# Mutating an antibody Fv against a DsrE/DsrF family protein

The target was an intracellular sulfur oxidation DsrE/DsrF family protein from Pseudomonadota.

Target sequence (residues cited without a prefix): MSENAVMRVVLHAPTPDALLRARNNAANLLREAPKAQIKIVVNAQAVVAALDSPHETLDAATWLCPNTLQRANRQTRDPLQVLPHGAILELAQLQQEGWLYVRA

Starting Fv (heavy chain H: and light chain L:, each numbered sequentially): VH: QITLKESGPTLVKPTQTLTLTCTFSGFSFDNPEIYLSWIRQPPGKALEWLALINHKGNSANNPSLKSRLTVTKDTSKNQVVLTMTNMDPVDTATYYCARVSEYWIIQYWGQGTLVTVSS VL: DIQMTQSPSSLSTSVGDRVTITCRASQGIYSELAWYQQKPGKAPKLLIYEASTLQSGVASRFSGSGSGTDFTFTISSLQPEDVATYFCQQYDSKPPTFGQGTKLEIK

The two are predicted to dock like this:
Amino acid sequence: MSENAVMRVVLHAPTPDALLRARNNAANLLREAPKAQIKIVVNAQAVVAALDSPHETLDAATWLCPNTLQRANRQTRDPLQVLPHGAILELAQLQQEGWLYVRA
Amino acid sequence: QITLKESGPTLVKPTQTLTLTCTFSGFSFDNPEIYLSWIRQPPGKALEWLALINHKGNSANNPSLKSRLTVTKDTSKNQVVLTMTNMDPVDTATYYCARVSEYWIIQYWGQGTLVTVSS
Amino acid sequence: DIQMTQSPSSLSTSVGDRVTITCRASQGIYSELAWYQQKPGKAPKLLIYEASTLQSGVASRFSGSGSGTDFTFTISSLQPEDVATYFCQQYDSKPPTFGQGTKLEIK
């Protein structure tokens, strides 16, 4: 990492428990490094968990897998974001771009 | 009868660009939950994924090789093409095309093609 | 990256014997592990995913178990057609990574 570079972290949550951990990890990271860029990428069972359990400050940084939304026949809600493609590809692209990957 | 078959040169000189084509059949590459991937295995070493591509042509490369790899698709021909620049003898490997689930489970593999990089 | 350590690297045993192959992850991967079979000159074939779930069409003599870091692949009664290299793959953490394989032969 270059000196003074902004830290970019993607937290991957495929389960409801992982979503809880990702939210805690994101909050802790932002406390320690307020300028860090965070994405919480949610797929599988965690998509419905994110829809049903709002998070006041981190929902705006939370990205849902569109494939899982469609399978669950659910609509997203503000301020949750929807990925432009499946989570597997997004996670691979973010890592290609230099994001630090954390499986929550 | 899902099949994938790799084709291309079997011998490449150092610094040259490798182009491999994967021709697949038995499924349509139009489902957002299906991905195609390139994976290689150097002799005596573990398999290593190289690239991933979805039905719309969006792709991602293994970060360790990202600037060397390009993956494209040609839906009209049921093909996916890997281009890998600046080949080196350490890139000698069997190269596989594979169909991968959205969870990285490799459901179907091609038979692979050995590519040797030497002078 | 998660390193997958597979043992043994090769195994020679008799038809009808129980075969056990292990795979260890350098960190916890829950149950996100697949096992593949590659016969000489053939494409690899998925046998097991989610550590213990048999892929459709796979013979019941194959099984898998484990979670966390330690995983086991078992052939309950070895058959002649099971001569192959077997390898594991984790798909919990990105990038996915593979064991180096176990070559299985019959005495």
């Amino acid at each position: 990492m270059s000196e003074n570079a902004v830290m970019r972290v993607v937290l991957h949550a495929p389960t409801p428990d992982a979503l809880l951990r990702a939210r805690n990890n994101a909050a802790n990271l932002l406390r320690e490094a307020p300028k860090a860029q965070i994405k919480i990428v949610v797929n599988a069972q965690a998509v419905v968990a994110a829809l049903d359990s709002p998070h006041e400050t981190l929902d705006a940084a939370t990205w849902l897998c569109p494939n899982t939304l469609q399978r669950a026949n659910r609509q997203t809600r503000d301020p949750l974001q929807v990925l432009p493609h499946g989570a597997i590809l997004e996670l691979a692209q973010l890592q290609q771009e230099g994001w630090l990957y954390v499986r929550a | 009868q899902i099949t994938l078959k790799e084709s291309g040169p079997t011998l490449v000189k150092p610094t040259q660009t490798l182009t491999l084509t994967c021709t697949f059949s038995g499924f349509s590459f139009d489902n957002p939950e299906i991905y195609l991937s390139w994976i290689r295995q150097p002799p005596g070493k573990a398999l290593e994924w190289l690239a991933l591509i979805n039905h719309k042509g969006n792709s991602a490369n293994n970060p360790s090789l990202k600037s060397r790899l390009t993956v494209t698709k040609d839906t009209s021909k049921n093909q996916v093409v890997l281009t890998m620049t600046n080949m080196d003898p350490v890139d000698t490997a069997t190269y596989y095309c594979a169909r991968v689930s959205e969870y990285w489970i490799i459901q179907y593999w091609g038979q692979g093609t050995l590519v040797t990089v030497s002078s | 990256d998660i390193q997958m350590t597979q043992s043994p690297s090769s195994l020679s045993t008799s038809v009808g014997d129980r075969v056990t192959i292990t795979c260890r992850a350098s960190q916890g991967i829950y149950s996100e592990l697949a096992w593949y079979q590659q016969k000489p000159g053939k494409a690899p074939k998925l046998l097991i995913y989610e550590a213990s779930t048999l892929q459709s069409g796979v013979a019941s003599r194959f099984s898998g178990s484990g979670s966390g870091t330690d995983f086991t692949f078992t052939i309950s009664s070895l058959q002649p057609e099971d001569v192959a290299t077997y390898f594991c793959q984790q798909y919990d953490s990105k990038p996915p990574t593979f064991g180096q394989g176990t070559k299985l032969e019959i005495k």

All structures and binding effects were computed, and none was measured experimentally.

## H:E102D and L:S93Y

The first variant shortened H:Glu102 in CDR-H3, which hydrogen-bonded to the target's Asn67 and formed a salt bridge with Arg71. It also enlarged L:Ser93 in CDR-L3, which only grazed the target's Tyr101. Our model estimated that the pair boosted binding, and this variant became the running best.

H:Asp102 kept both polar contacts and also packed against Asn67, while L:Tyr93 lay against Tyr101 and Arg103. Elsewhere, H:Tyr35 gained a hydrogen bond to Asn67. A snugger acid and better coverage of the target's strand may both have helped.

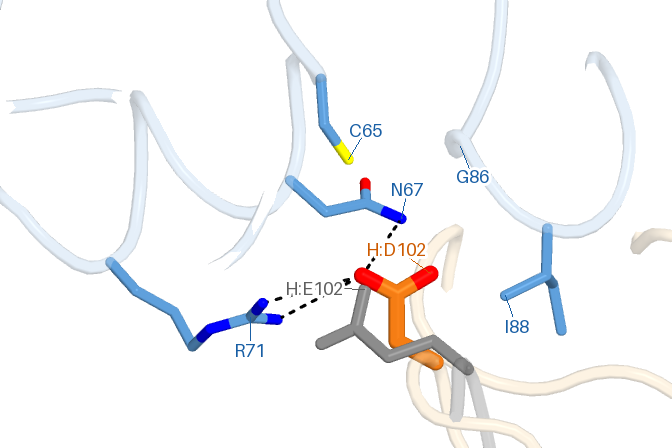
H:E102D, with the old side chain in gray, the new one in orange and target residues, including Asn67 and Arg71, in blue. These views use one predicted model apiece and draw its polar contacts as dashes; only those that persist from model to model count as bonds in the text.

## H:E33D and L:K94F

H:Glu33 in CDR-H1 touched Asn67 and formed a salt bridge with Arg71. L:Lys94 in CDR-L3 rested against His12, Leu91 and Tyr101, with backbone hydrogen bonds to Gln95 and Tyr101. In the variant with aspartate and phenylalanine at these positions, the predicted hold on the target was far weaker, and neither mutation was kept.

No reliable bound structure emerged, so contacts could not explain the loss or assign it to either mutation.

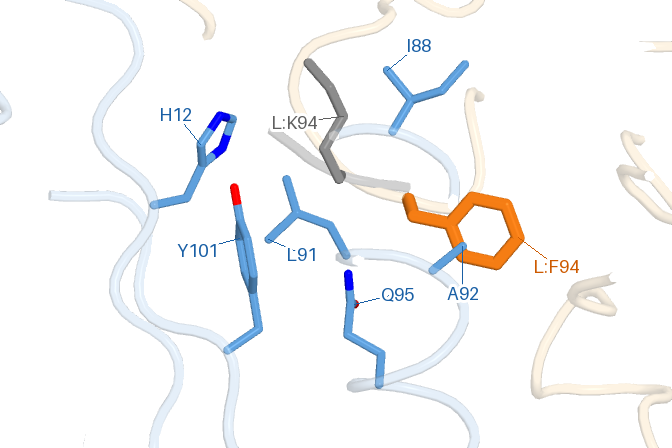
L:K94F among target His12, Leu91, Gln95 and Tyr101.

## H:Y35L and H:Y103F

H:Tyr35 in CDR-H1 hydrogen-bonded to Asn67 and covered Ile88 and Leu89, while H:Tyr103 in CDR-H3 leaned on Arg71 and hydrogen-bonded to it. The binder was modified through H:Y35L and H:Y103F, and its computed affinity fell sharply. The running best stood.

H:Leu35 reached only Ile88, and H:Phe103 met Ala44 instead of Arg71. H:Leu52 also lost contact with Ile88 and Leu89. Poorer burial of this hydrophobic pair was a plausible cause, although the two mutations were not separated.

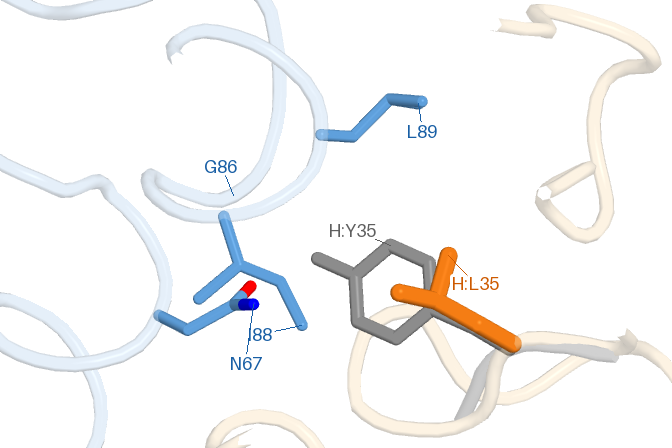
H:Y35L beside target Asn67, Ile88 and Leu89.

## H:Y35V and H:N54F

Here valine replaced H:Tyr35, the residue spanning Asn67, Ile88 and Leu89, and phenylalanine replaced H:Asn54, which touched Leu89 from CDR-H2. The combination appeared highly detrimental to predicted binding and was dropped.

The variant could not be placed on the target with confidence. Valine lacks both the reach and the hydroxyl of tyrosine, which may have mattered, but so may the added bulk at H:54.

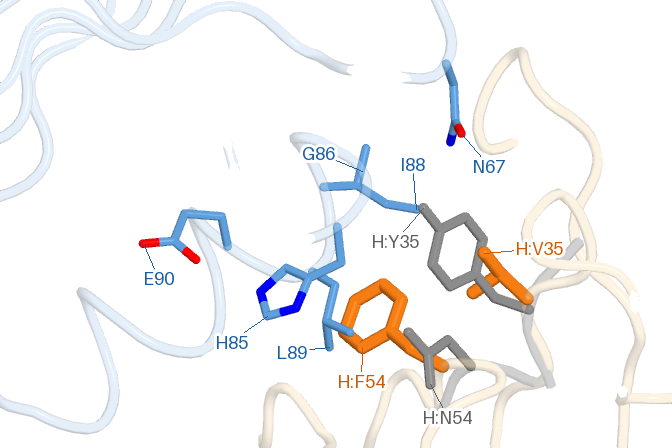
H:Y35V and H:N54F laid onto the earlier design's pose, near target Asn67, His85, Ile88 and Leu89.

## H:Y103D

This single mutation put aspartate in place of H:Tyr103, which packed against Arg71 and hydrogen-bonded to it. Our model estimated that H:Y103D strengthened binding, and it joined the running best.

The contacts did not explain the gain. H:Asp103 merely brushed Ile88, H:Tyr35 lost its hydrogen bond to Asn67, and H:Trp49 left Ala92. Extra negative charge in the neighborhood of Arg71 might have been favorable, though no new salt bridge appeared.

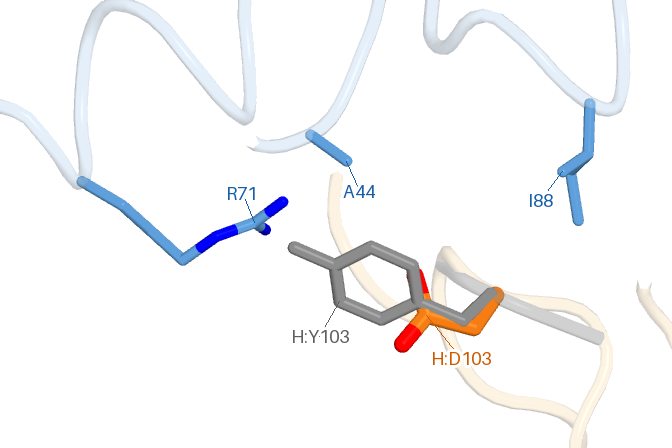
H:Y103D with target Ala44, Arg71 and Ile88.

## H:W104S and L:P95R

H:Trp104 in CDR-H3 sat against Ile88 and Ala92, whereas L:Pro95 in CDR-L3 hardly reached Gln95. With serine and arginine in their places, the binder's modelled hold was weaker, so the running best was retained.

Both new residues made only marginal contact. H:Tyr35 regained its bond to Asn67, but L:Lys94 lost His12 and its backbone bond to Gln95, and H:Pro63 lost Gln96. Removing the broad indole probably exposed hydrophobic surface, and replacing a rigid proline may have unsettled CDR-L3.

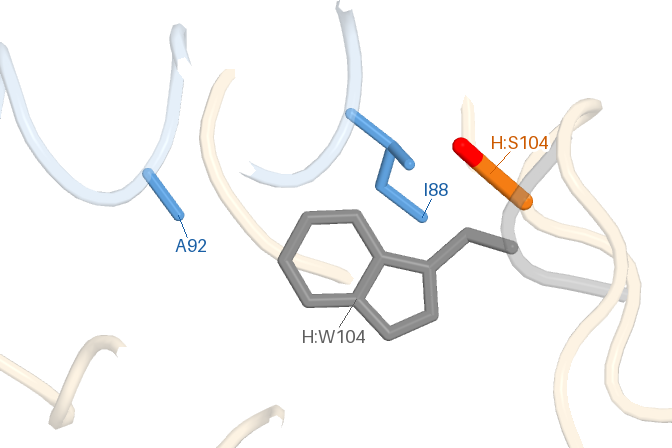
H:W104S next to target Ile88 and Ala92.

## H:D102E and H:W104F

H:Asp102 engaged both Asn67 and Arg71, and H:Trp104 covered Ile88 and Ala92. The binder was altered by lengthening the acid to glutamate and shrinking the aromatic to phenylalanine, and its predicted affinity dropped steeply. Both mutations were discarded.

H:Glu102 kept the salt bridge to Arg71 but lost Asn67, and H:Phe104 kept Ile88 but lost Ala92. Each conservative swap thus gave up one partner, suggesting that size mattered in this loop as well as chemical class.

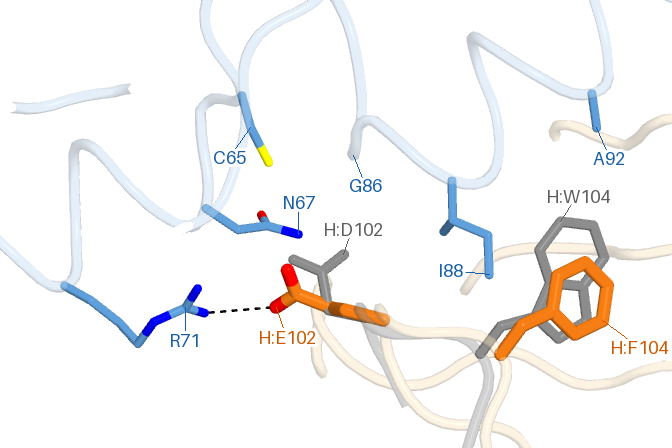
H:D102E and H:W104F with target Asn67, Arg71, Ile88 and Ala92.

## H:W104M and L:K94I

Methionine replaced H:Trp104 over Ile88 and Ala92. Isoleucine replaced L:Lys94, which touched His12, Ile88, Leu91 and Tyr101 and made backbone bonds to Gln95 and Tyr101. Together they appeared very harmful to computed binding, and the variant was set aside.

H:Met104 touched only Ile88. L:Ile94 contacted Ile88, Leu91, Ala92 and Gln95 but made neither backbone bond, and both H:Tyr35 and H:Leu52 came away from Ile88. The packing around Ile88 seemed to have loosened, though this variant alone could not show which mutation was responsible.

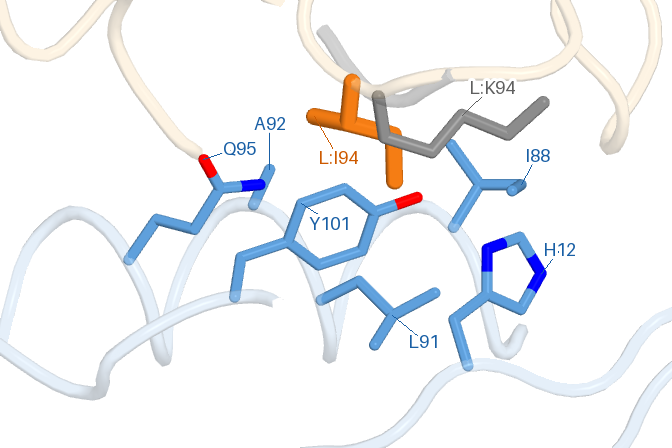
L:K94I amid target Ile88, Leu91, Ala92, Gln95 and Tyr101.

## H:D102E and L:Y93S

These mutations restored two starting residues, replacing H:Asp102 at Asn67 and Arg71, and L:Tyr93 at Tyr101 and Arg103. Our model estimated that the reversal diminished binding, so aspartate and tyrosine stayed.

This time H:Glu102 made the same contacts as aspartate. L:Ser93, however, only skimmed Tyr101, and its neighbor L:Lys94 lost His12 and the backbone bond to Gln95. That pattern pointed toward the light-chain mutation without isolating it.

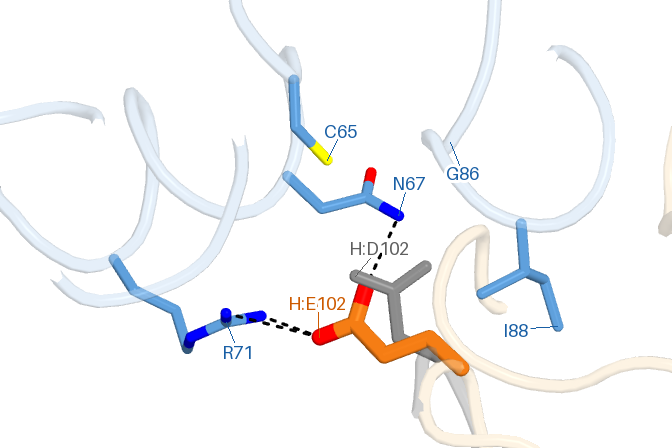
H:D102E near target Cys65, Asn67 and Arg71.

## H:S101N and L:K94I

H:Ser101 in CDR-H3 scarcely touched Ile88, while L:Lys94 lay among His12, Ile88, Leu91 and Tyr101. In the variant with asparagine and isoleucine there, the predicted hold on the target was stronger, and both mutations entered the running best.

H:Asn101 remained peripheral. L:Ile94 packed against Ile88, Leu91, Ala92 and Tyr101, this time keeping both backbone bonds, and H:Tyr35 again bonded to Asn67. An uncharged, branched side chain plausibly suited this largely nonpolar site, although H:Asn101 may have contributed. The result also cast suspicion on H:W104M in the earlier pairing with L:K94I.

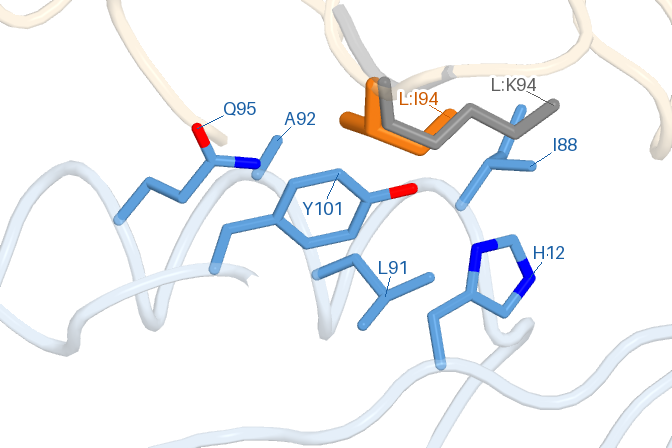
L:K94I with target His12, Ile88, Leu91, Ala92 and Tyr101.

## L:I94H

L:Ile94 occupied the site lined by Ile88, Leu91, Ala92 and Tyr101. The binder was changed through L:I94H alone, and its expected affinity held roughly steady. Isoleucine remained in the running best.

L:His94 preserved both backbone bonds and traded Ala92 for His12, while H:Tyr35, H:Trp104 and L:Tyr93 gave up some packing. The site apparently accepted a more polar side chain when the backbone stayed anchored.

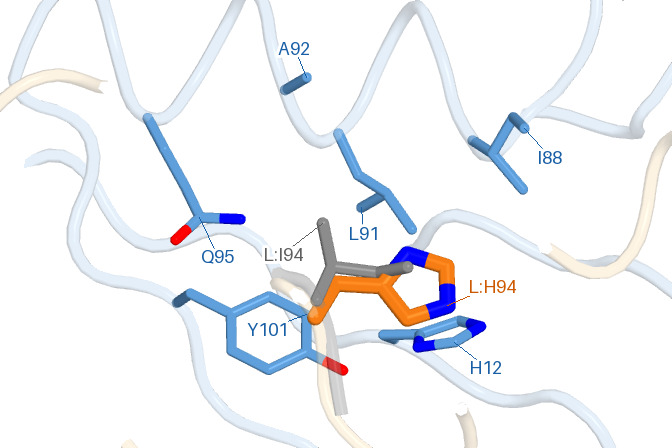
L:I94H among target His12, Ile88, Leu91 and Tyr101.

## H:L52G

Glycine removed the side chain of H:Leu52 in CDR-H2, which lay against Ile88 and Leu89. H:L52G appeared severely detrimental to modelled binding and was rejected.

H:Gly52 made only glancing contact with Leu89, and H:Trp104 lost Ala92. A new contact between H:Asn58 and His85 did not compensate. As a lone mutation, this gave direct evidence for the leucine's importance, most likely in shielding the hydrophobic face of the target helix from water.

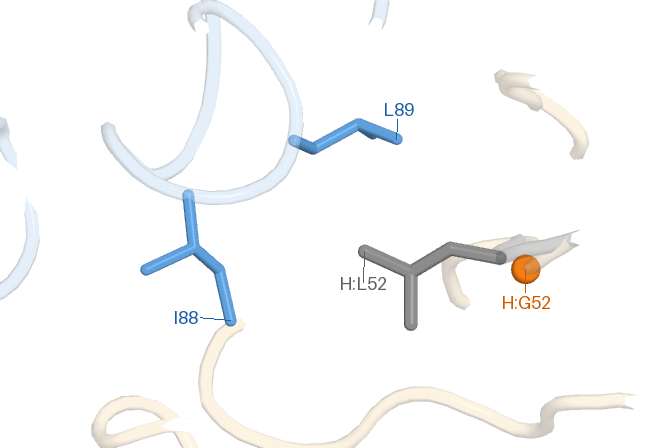
H:L52G opposite target Ile88 and Leu89.

## H:S59T and L:Y93N

Threonine replaced H:Ser59 in CDR-H2, which made a backbone hydrogen bond to Gln93, and asparagine replaced L:Tyr93 against Tyr101 and Arg103. Our model estimated that the pair left binding about the same, and the running best was unchanged.

Both new residues kept their predecessors' contacts. A backbone bond can survive a modest side-chain change, and L:93 seemed to need enough reach to meet both partners more than it needed a ring.

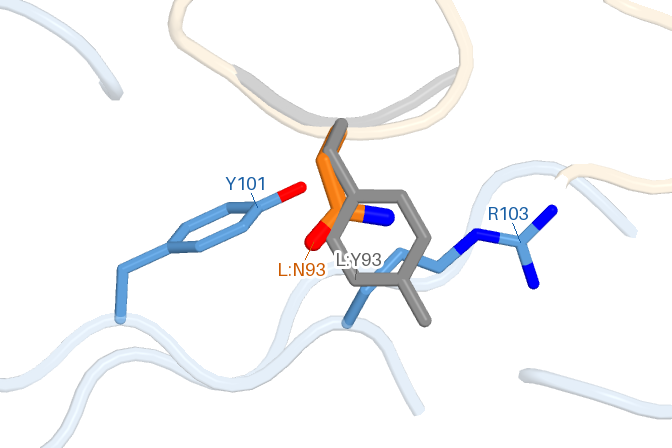
L:Y93N beside target Tyr101 and Arg103.

## H:W104F and L:Y93D

H:Trp104 bridged Ile88 and Ala92, and L:Tyr93 spanned Tyr101 and Arg103. With phenylalanine and aspartate substituted, the binder's computed hold was weaker, and neither was carried forward.

H:Phe104 again missed Ala92. L:Asp93 touched only Tyr101, forming no salt bridge with Arg103 despite its opposite charge, and L:Ile94 lost its backbone bond to Tyr101. Either mutation could have caused the decline.

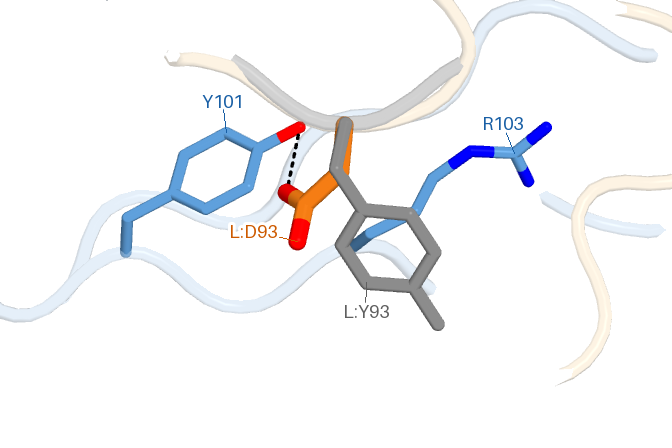
L:Y93D with target Tyr101 and Arg103.

## L:I94F

L:Ile94 nestled against Ile88, Leu91, Ala92 and Tyr101, with backbone bonds to Gln95 and Tyr101. The binder was modified through L:I94F, and its predicted affinity fell greatly, so isoleucine was kept.

L:Phe94 touched only Ala92 and Gln95 and lost both backbone bonds. Its rigid ring was probably too large for a site that had accommodated flexible lysine, isoleucine and the smaller histidine ring. This also fitted the earlier loss in the variant containing L:K94F.

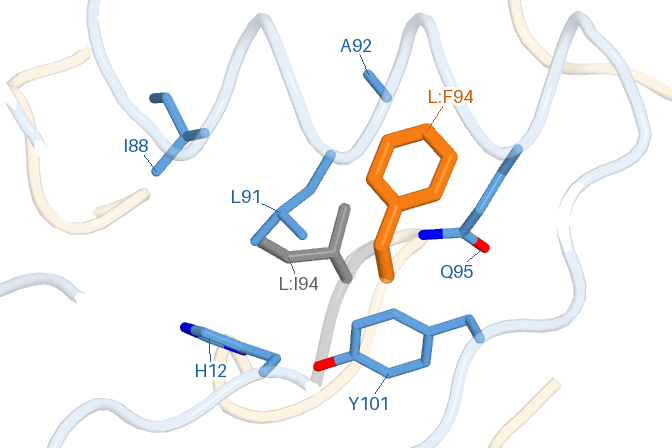
L:I94F amid target Ile88, Leu91, Ala92, Gln95 and Tyr101.

## The overall best design

The best design carried H:S101N, H:E102D, H:Y103D, L:S93Y and L:K94I. It was predicted to bind far better than the starting Fv, with a confidently modelled interface.

Final sequence: VH: QITLKESGPTLVKPTQTLTLTCTFSGFSFDNPEIYLSWIRQPPGKALEWLALINHKGNSANNPSLKSRLTVTKDTSKNQVVLTMTNMDPVDTATYYCARVNDDWIIQYWGQGTLVTVSS VL: DIQMTQSPSSLSTSVGDRVTITCRASQGIYSELAWYQQKPGKAPKLLIYEASTLQSGVASRFSGSGSGTDFTFTISSLQPEDVATYFCQQYDYIPPTFGQGTKLEIK

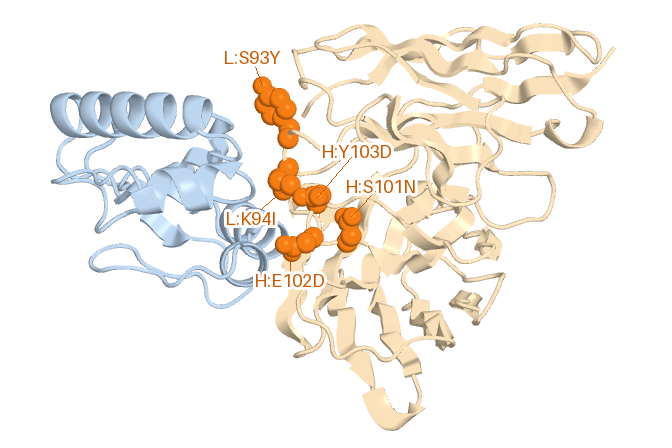
The whole final complex, with the target in pale blue, the binder in pale orange and side chains that differ from the start as orange spheres.

## What this target wanted from a binder

The predictions favored substantial hydrophobic side chains over the target's helical Ile88, Leu89 and Ala92. Leucine at H:52 had the clearest support. Tryptophan at H:104 and tyrosine at H:35, which also bonded to Asn67, seemed important too, although they were only ever replaced alongside another mutation.

Around Asn67 and Arg71, the favored residues were acidic. H:Glu33 and H:Asp102 supplied the salt bridges, and aspartate was preferred to tyrosine at H:103 despite making little contact.

In the light chain, the predictions favored isoleucine or histidine at L:94, with backbone bonds to Gln95 and Tyr101 intact, and tyrosine or asparagine at L:93 to reach Tyr101 and Arg103. L:Tyr30 and L:Asp92 also engaged Arg103 but were never varied.

The predictions argued against stripping the side chain from H:52 or putting phenylalanine at L:94. On the weaker evidence of paired mutations, they also disfavored smaller residues at H:35 and H:104, and serine or aspartate at L:93.